Substitutions in an antibody Fv directed against an IraD/Gp25-like protein

The target was an IraD/Gp25-like domain-containing protein, represented by this sequence: MNYMVSIEESIKDILITPLGSRVMRPEYGSLLYTLIDRKIDDDFKIKLTRYTAEAISKWEKRVKLKGVRLNECKDNKLSITLLFENYGDLTMELGK

The starting Fv, numbered sequentially along each chain, was: VH: QVQLQESGPGLVKPSQTLSLTCSFSGFSKVLIGEYVGWIRQPSGKGLEWLAYIYSDDSKGYNPSLKSRLTISKDTSKNQVSLKITSVTAADTAVYFCARLLFFQFDYWGQGTLVTVSS VL: DIQMTQSTSSLSASVGDRVTITCRASQRIDHYLAWYQQKPGKAVKLLIYYADNLESGVPSRFSGSGSGTDYTLTISSLQQEDFATYFCQQSYDDPFTFGQGTKLEIK

Co-folded model of the target and the binder:
């Protein structure tokens, strides 16, 4: 019996995997790692949403992202909540 | 549910200012990357992007029209307004407002026809 | 500005046909491309986003493909309700620009 990766596991893996870091599939992942340690300004927010949307659109076809919420930063960690059309909200942390 | 509806004057005389309003609902206050944009379509022609405005009042304008365009919002009324100054017959078009989410316009209003005529 | 060219202004096809509509960008746009359907008297409808993702509620006979500068919209088995004008649009850079449209006429 083959185990299927859950949607949550897939999304987290896509978003935390630096683009280019997988030798056999260098196009897999996201550019979110480039936003770690950056100032949270308008450019950051634009890039956060575009990088998240492009990575999910490319690699996780079972869901449609309808929004990203930037949660409060705590303890130098960036927290985001992903909102999906027909899947529950997913909160995850990025960074140190 | 996301909904957008345009309202406008129908008829505007040349050299006057065209004012358009987009009333919307179903937007989230907490989403980042959620914009309202304006697109127009002259009769029998293609679509032309005009402007967008973001929840924090960041704005973008089509450079070819920038000197004549003003976009603004009224958060208390869930409305976005677009003004086009010094109109001519070339500004006759159907005007749409639409939600830009990330990098596509996923919800559109039905459009409102504006005719520029003497 | 990035120019979006749809080389065909109209196409004629029959119900059941496979139809392909093409769109070319004046520079690489790296999948930042959407396809829209416009029918007379109706709101514009998003079909495809990020080059190859099907929008929710859009029939699976629609698909998108392409990379770099060359992109296609395919309708695998044309239906009567698919009579419309189809536009591509790039979101790689401001100003966002649209192709001039391809009118699909059904015999």
């Amino acid at each position: 019996m083959n185990y299927m990766v859950s949607i949550e596991e897939s999304i987290k893996d896509i978003l935390i995997t630096p683009l280019g870091s997988r030798v056999m599939r260098p196009e897999y992942g996201s550019l979110l790692y480039t936003l770690i340690d950056r100032k949270i300004d308008d450019d950051f927010k634009i890039k956060l949403t575009r990088y998240t949307a492009e990575a999910i659109s490319k690699w996780e076809k079972r869901v449609k992202l309808k929004g990203v919420r930037l949660n409060e930063c705590k303890d130098n960690k960036l927290s985001i909540t992903l909102l999906f059309e027909n899947y529950g909200d997913l909160t995850m942390e990025l960074g140190k | 549910q996301v909904q957008l509806q345009e309202s406008g004057p129908g008829l505007v005389k040349p050299s006057q200012t065209l004012s358009l309003t987009c009333s919307f609902s179903g937007f989230s206050k907490v989403l980042i990357g959620e914009y309202v944009g304006w697109i127009r379509q002259p009769s029998g022609k293609g679509l032309e992007w005009l402007a967008y405005i973001y929840s924090d009042d960041s704005k973008g304008y089509n450079p070819s029209l920038k000197s004549r365009l003003t976009i603004s919002k009224d958060t208390s009324k869930n409305q976005v307004s677009l003004k086009i100054t010094s109109v001519t017959a070339a500004d006759t078009a159907v005007y749409f407002c639409a939600r830009l989410l990330f990098f596509q316009f996923d919800y559109w209003g039905q459009g409102t026809l504006v005719t520029v005529s003497s | 500005d990035i120019q979006m060219t749809q080389s065909t202004s109209s196409l004629s096809a029959s119900v059941g046909d496979r139809v392909t509509i093409t769109c070319r960008a004046s520079q690489r746009i790296d999948h930042y491309l959407a396809w829209y359907q416009q029918k007379p008297g109706k709101a514009v409808k998003l079909l495809i986003y990020y080059a190859d993702n099907l929008e929710s509620g859009v029939p699976s006979r629609f698909s998108g493909s392409g990379s770099g500068t060359d992109y296609t919209l395919t309708i695998s088995s044309l239906q009567q309700e698919d009579f419309a004008t189809y536009f591509c649009q790039q979101s790689y850079d401001d100003p966002f620009t649209f192709g001039q449209g391809t009118k699909l006429e059904i015999k």

All structures were predicted, and the effect of each substitution was inferred from those predictions rather than measured.

The first round changed heavy serine 58 to histidine and heavy phenylalanine 102 to tyrosine, and predicted affinity was much lower. Ser58, in CDR-H2, had only grazed target Asp42, whereas Phe102, in CDR-H3, had nestled among target Thr49, Ala53 and Leu65 through Val68. An added hydroxyl may suit that largely nonpolar site poorly, but the variant could not be placed reliably, and neither substitution was tested alone.

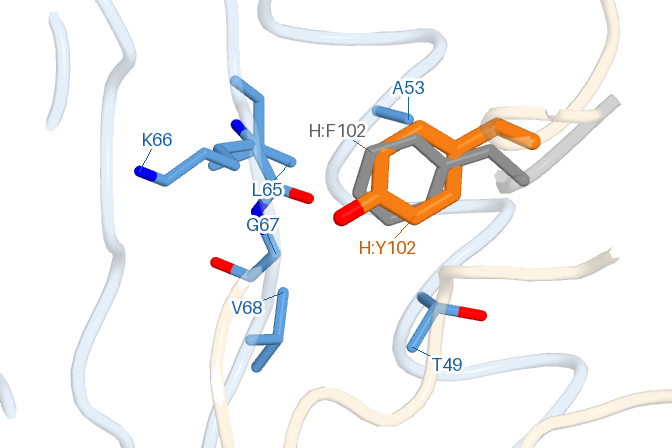
Heavy phenylalanine 102 (gray) to tyrosine (orange), with target Thr49, Ala53 and Leu65 through Val68 in blue. Here and below, any dashes link polar atoms that lie close in one sampled model; the text goes by what most predictions agree on, which may be fewer bonds.

In CDR-H1, heavy lysine 29 to glutamate with heavy glycine 33 to aspartate came out far behind in the prediction. Lys29 had made no consistent contact, and Gly33 had brushed target Thr49. A carboxylate so near the target might be costly to desolvate, although no dependable complex emerged to support this.

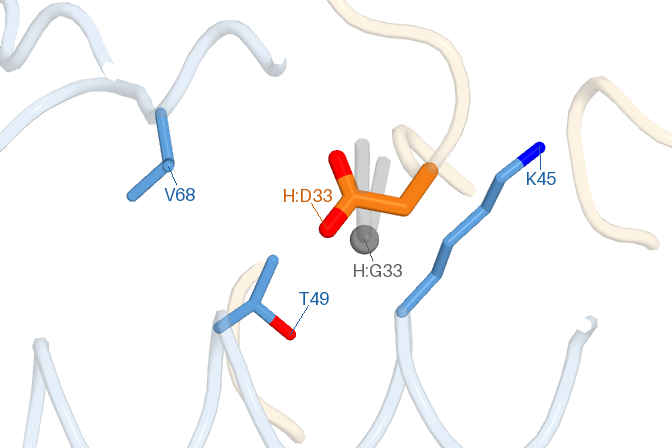
Heavy glycine 33 to aspartate, overlaid on the earlier pose, with target Lys45, Thr49 and Val68.

The third round paired heavy serine 58 to asparagine with light asparagine 53 to tyrosine, and computed binding fell sharply. Light Asn53, in CDR-L2, had hydrogen-bonded to target Lys61 and the backbone of target Ser57. A bulky ring probably could not reproduce those bonds, but the binding mode became uncertain and the heavy substitution may have contributed.

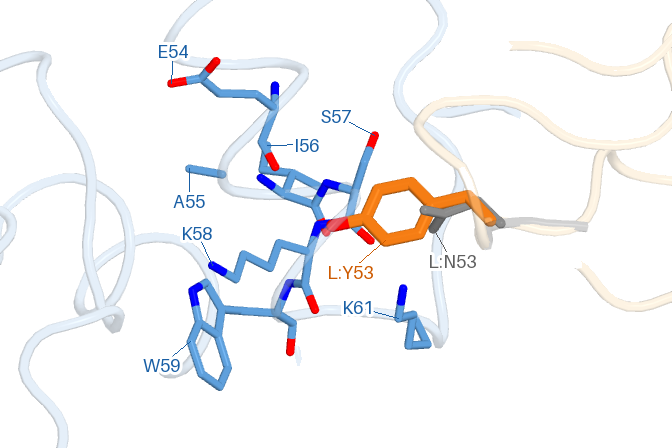
Light asparagine 53 to tyrosine, overlaid on the earlier pose, with target residues including Ser57, Lys58 and Lys61.

Heavy glycine 33 to histidine with heavy tyrosine 35 to arginine, both in CDR-H1, was predicted to be neutral. His33 lay against target Thr49, Gly67 and Val68 and hydrogen-bonded to the Lys66 backbone. However, heavy Ile32 lost its backbone hydrogen bond to target Val68, Arg35 gave up the tyrosine's marginal contact with target Ile46, and light Glu55 approached the like-charged target Glu85. Gains and losses may have cancelled, and the starting design remained the current lead.

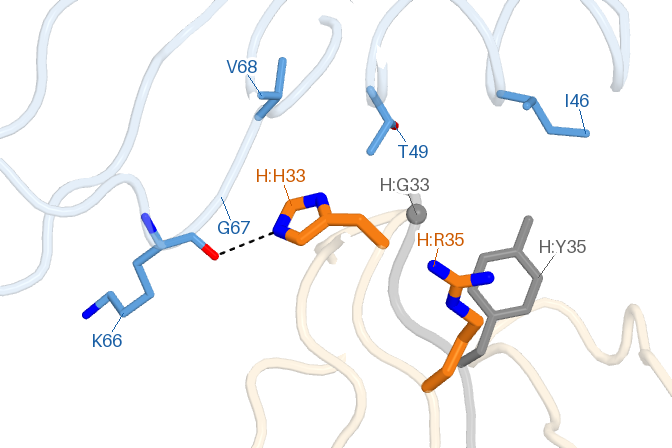
Heavy glycine 33 to histidine and tyrosine 35 to arginine, with target Ile46, Thr49 and Lys66 through Val68.

Changing heavy serine 58 to glycine and light serine 56 to alanine left computed binding about level. Gly58 made no lasting contact, and Ala56, in CDR-L2, lost the serine's hydrogen bond to target Glu85. Neither hydroxyl appeared important, and the pair was not retained.

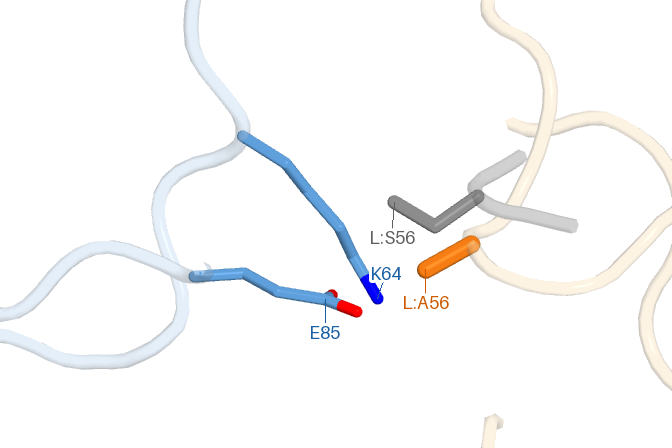
Light serine 56 to alanine, with target Lys64 and Glu85.

Light aspartate 52 to glutamine was predicted to destabilize the complex severely. This CDR-L2 aspartate had formed a salt bridge with target Lys61, and with a neutral amide in its place the Fv had no well-defined position on the target. Because the substitution stood alone, it suggested that the charge pair mattered.

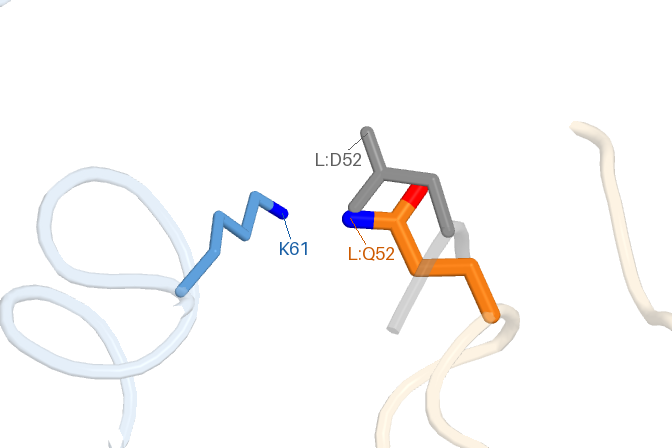
Light aspartate 52 to glutamine, with target Lys61.

In round seven, heavy aspartate 106 to isoleucine came out roughly even in the prediction and was not kept. This CDR-H3 position went from skimming target Lys64 to having no regular partner. Nearby, heavy Phe103 exchanged target Ala53 for Ile46, and heavy Phe102 lost target Gly67, apparently at little net cost.

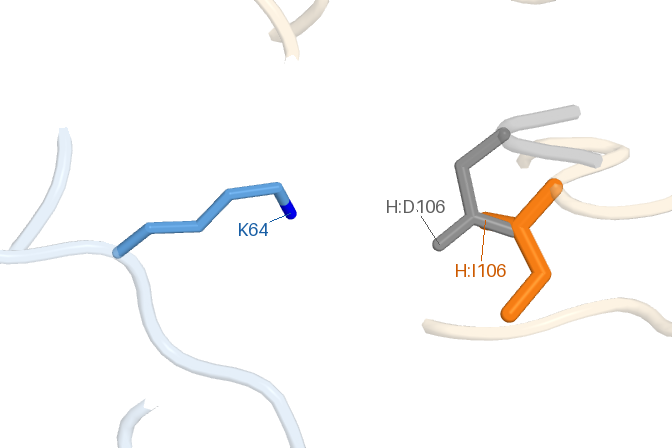
Heavy aspartate 106 to isoleucine, with target Lys64.

Light serine 91 to glycine, in CDR-L3, left predicted affinity essentially unchanged and was set aside. The backbone hydrogen bond to target Arg50 faded to a glancing contact, implying that it had contributed little.

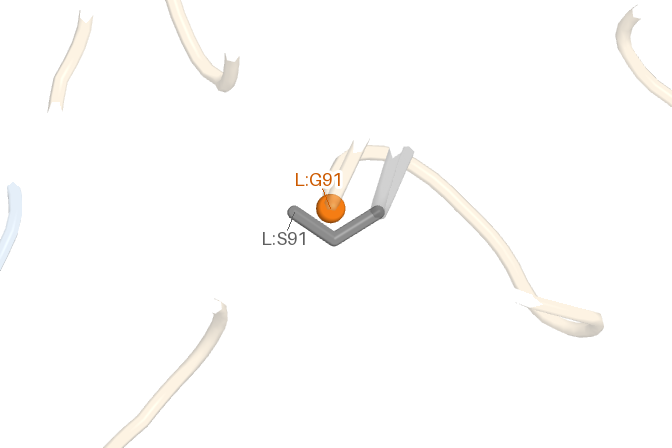
Light serine 91 to glycine, with no target residue near enough to be drawn.

With heavy serine 58 to tyrosine, predicted affinity was much higher, and the variant became the current lead. Where serine had scarcely reached target Asp42, tyrosine rested against Asp42, Asp43 and Ile46. Its ring probably covered nonpolar surface on this helix that serine, or the earlier glycine, left open. Elsewhere, heavy Phe103 gained contact with target Arg50, while heavy Leu101 lost target Lys66.

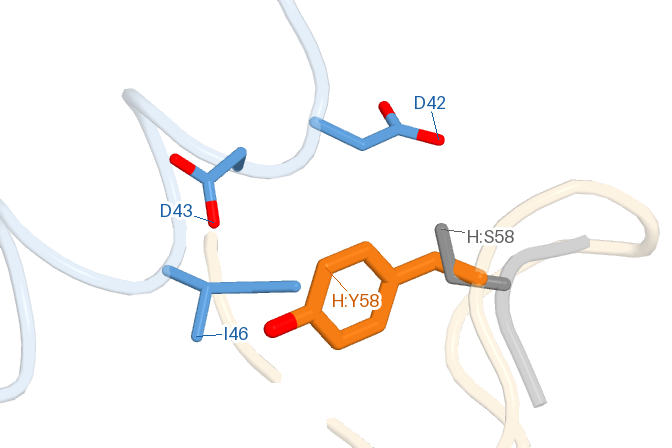
Heavy serine 58 to tyrosine, the earlier binder overlaid on the new pose, with target Asp42, Asp43 and Ile46.

Heavy phenylalanine 102 to leucine was predicted to be strongly deleterious relative to this lead. Leucine kept target Ala53, Leu65 and Lys66 but no longer reached Thr49 or Gly67. Heavy Phe103 shifted from target Ala53 and Glu54 to Thr49, which heavy Ile32 lost. Hydrophobicity alone thus seemed insufficient, and the broad ring may both fill the site and position its neighbors.

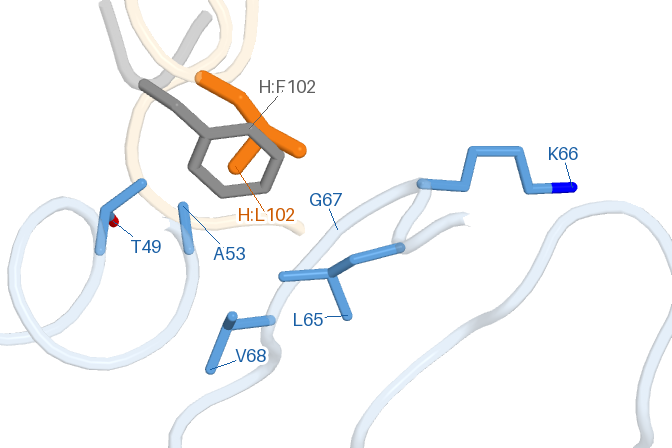
Heavy phenylalanine 102 to leucine, with target Thr49, Ala53 and Leu65 through Val68.

Round eleven combined heavy valine 30 to aspartate with light aspartate 93 to asparagine. Computed binding went up, and both entered the current lead. Asp30, in CDR-H1, lay against target Arg69 as valine had, while light position 93, in CDR-L3, had no persistent contact before or after. A negative charge beside arginine is a plausible explanation, but no salt bridge was modelled, and the two effects could not be separated.

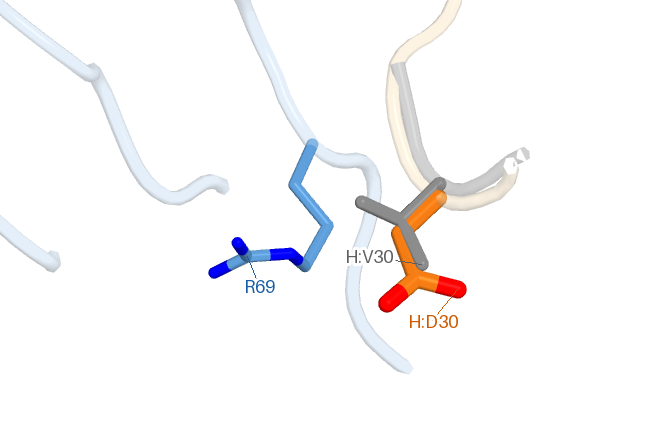
Heavy valine 30 to aspartate, with target Arg69.

Heavy phenylalanine 103 to tyrosine came out behind the current lead in the prediction. The CDR-H3 ring retained target Arg50 but lost Ala53 and Glu54, although heavy Phe102 gained target Gly67 and Val68. Accommodating the hydroxyl may have drawn the ring away from the helix.

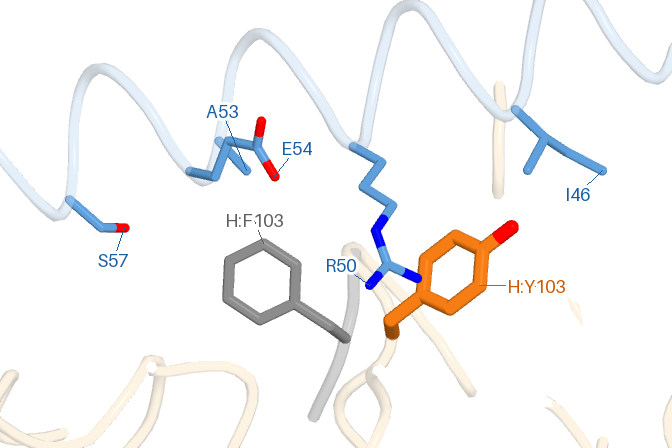
Heavy phenylalanine 103 to tyrosine, with target residues including Arg50, Ala53 and Glu54.

Light aspartate 52 to glutamate together with light serine 91 to phenylalanine greatly lowered predicted affinity. Their respective salt bridge to target Lys61 and backbone hydrogen bond to target Arg50 survived, but the Fv shifted, separating heavy Leu31 from target Arg69 and heavy Tyr35 and Tyr54 from target Ile46. Either larger side chain could have caused the displacement.

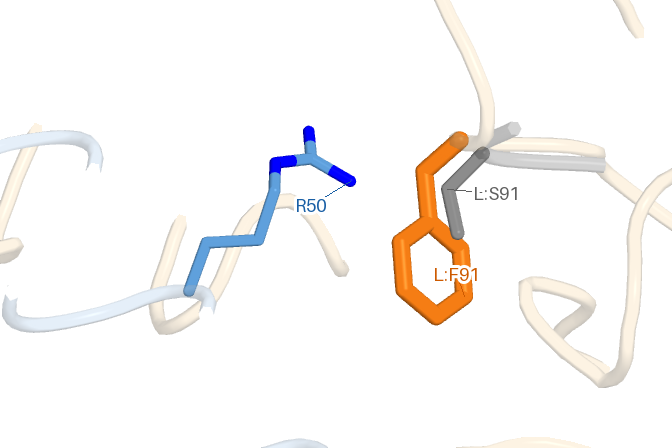
Light serine 91 to phenylalanine, with target Arg50.

After light tyrosine 50 to asparagine and light asparagine 53 to glutamine, computed binding dropped steeply. Tyr50 had spanned target Glu54, Ser57 and Lys58, beside the hydrogen bond from Asn53 to the target Ser57 backbone. Removing the ring and lengthening the amide may have spoiled the fit of CDR-L2, though the new complex was too uncertain to interpret.

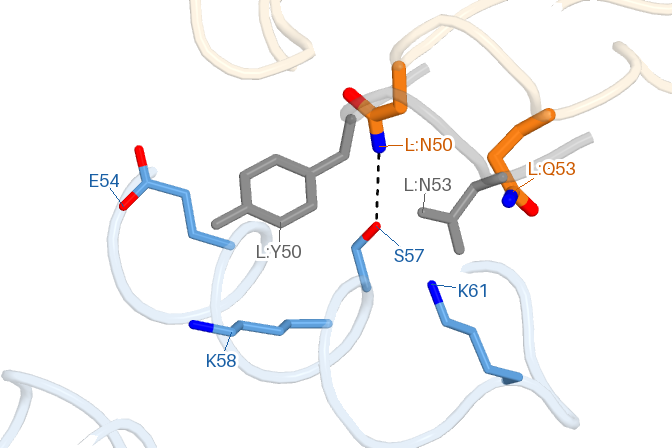
Light tyrosine 50 to asparagine and asparagine 53 to glutamine, with target Glu54, Ser57, Lys58 and Lys61.

Round fifteen returned heavy tyrosine 58 to serine, which came out far behind in the prediction. Of the contacts with target Asp42, Asp43 and Ile46, only a faint one with Asp42 remained. Heavy Leu31, Tyr35 and Tyr54 also lost target Arg69, Ile46 and Asp42, respectively, suggesting that Tyr58 helped seat the surrounding loops.

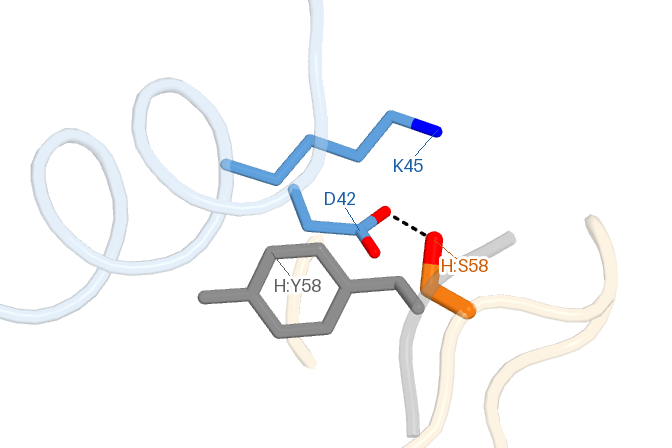
Heavy tyrosine 58 to serine, the earlier binder overlaid on the new pose, with target Asp42 and Lys45.

Light asparagine 53 to methionine was predicted to be deleterious. Methionine leaned against target Lys61 but lost the hydrogen bond to the Ser57 backbone. Light Tyr50 also parted from target Glu54, and heavy Leu31 from target Arg69. The new packing apparently did not compensate for the loss of a well-placed amide.

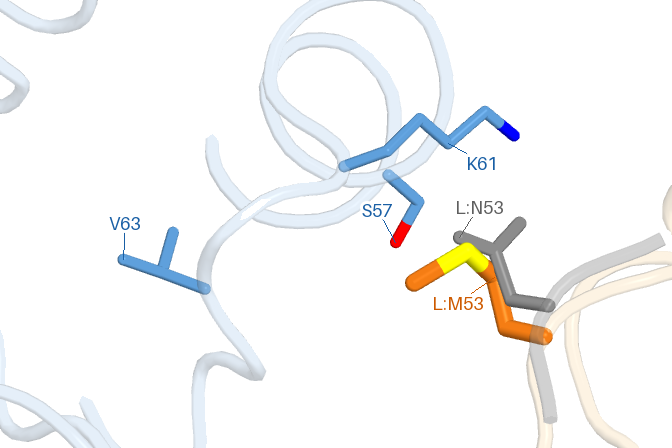
Light asparagine 53 to methionine, with target Ser57, Lys61 and Val63.

For heavy isoleucine 32 to leucine, in CDR-H1, predicted affinity was lower. Leucine preserved the backbone hydrogen bond with target Val68 and still met Lys45 and Thr49, but lost Leu48 and Leu70. Heavy Asp30, Tyr35 and Tyr54 lost contacts too, and heavy Arg99 neared the like-charged target Lys64. Since the two side chains are isomers, the site probably preferred the β-branched shape of isoleucine.

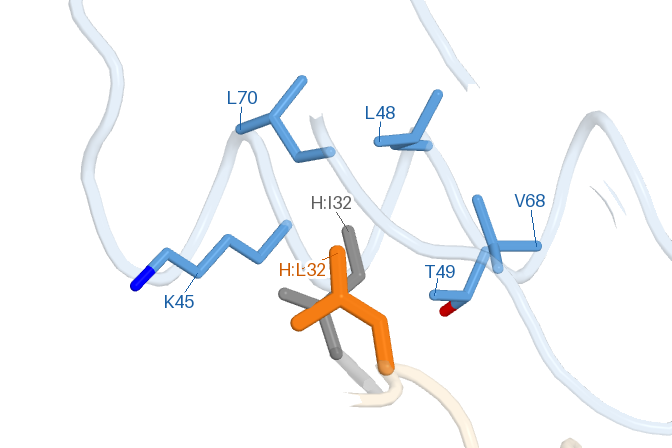
Heavy isoleucine 32 to leucine, with target Lys45, Leu48, Thr49, Val68 and Leu70.

Heavy isoleucine 32 to tyrosine with light glutamate 55 to arginine was predicted to destabilize the complex greatly, and no reliable arrangement was found. Tyrosine may have been too large for the isoleucine's site, while arginine put a positive charge where Glu55, in CDR-L2, had formed a salt bridge with target Lys64. Either could have accounted for the result.

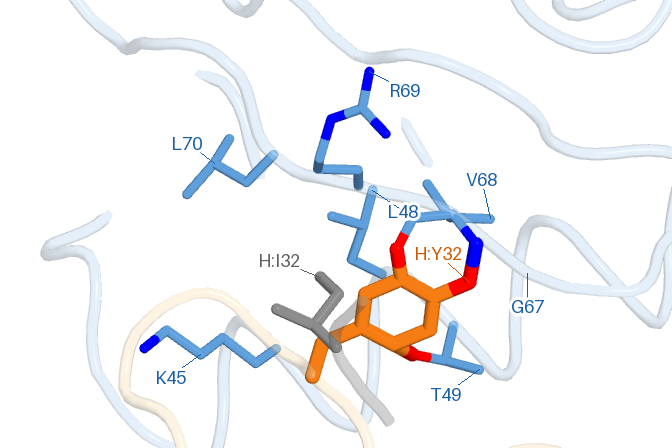
Heavy isoleucine 32 to tyrosine, with target Lys45, Leu48, Thr49 and Gly67 through Leu70.

The best design was therefore the lead from round eleven, carrying heavy valine 30 to aspartate, heavy serine 58 to tyrosine and light aspartate 93 to asparagine. It came out far ahead of the start in the prediction, with a confidently modelled interface, and had this sequence: VH: QVQLQESGPGLVKPSQTLSLTCSFSGFSKDLIGEYVGWIRQPSGKGLEWLAYIYSDDYKGYNPSLKSRLTISKDTSKNQVSLKITSVTAADTAVYFCARLLFFQFDYWGQGTLVTVSS VL: DIQMTQSTSSLSASVGDRVTITCRASQRIDHYLAWYQQKPGKAVKLLIYYADNLESGVPSRFSGSGSGTDYTLTISSLQQEDFATYFCQQSYNDPFTFGQGTKLEIK

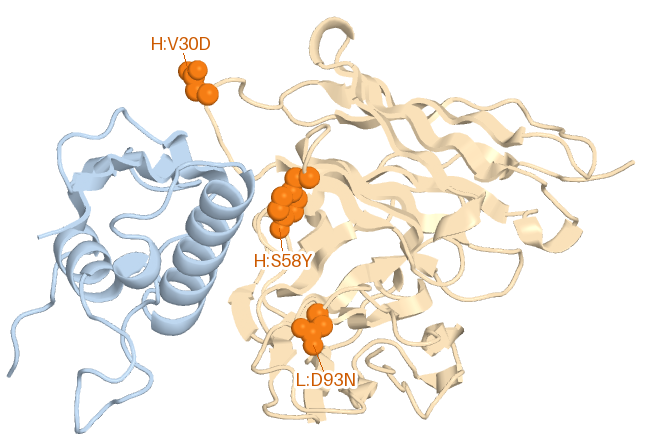
The whole final complex, with the target pale blue, the binder pale orange and the side chains that differ from the start as orange spheres.

Taken together, the predictions favored a heavy chain with closely fitted hydrophobic and aromatic side chains: Ile32 between the target helix and the strand bearing Val68 and Leu70, Phe102 against target Thr49, Ala53 and Leu65, and Phe103 along target Arg50, Ala53 and Glu54. The clearest gain came from heavy Tyr58 over target Asp42, Asp43 and Ile46. Heavy Asp30 beside target Arg69 was also favored, though it was assessed only together with light Asn93.

On the light chain, the predictions favored short polar side chains in CDR-L2, with Asp52 pairing with target Lys61 and Asn53 bonding to the target Ser57 backbone. Support for keeping light Tyr50 and Glu55 came only from paired substitutions, while light positions 56 and 91 tolerated smaller residues and heavy position 106 tolerated isoleucine. The predictions argued against neutralizing light Asp52, replacing the amide of light Asn53 with a nonpolar group, or reshaping the central heavy side chains, where even conservative substitutions lowered computed binding.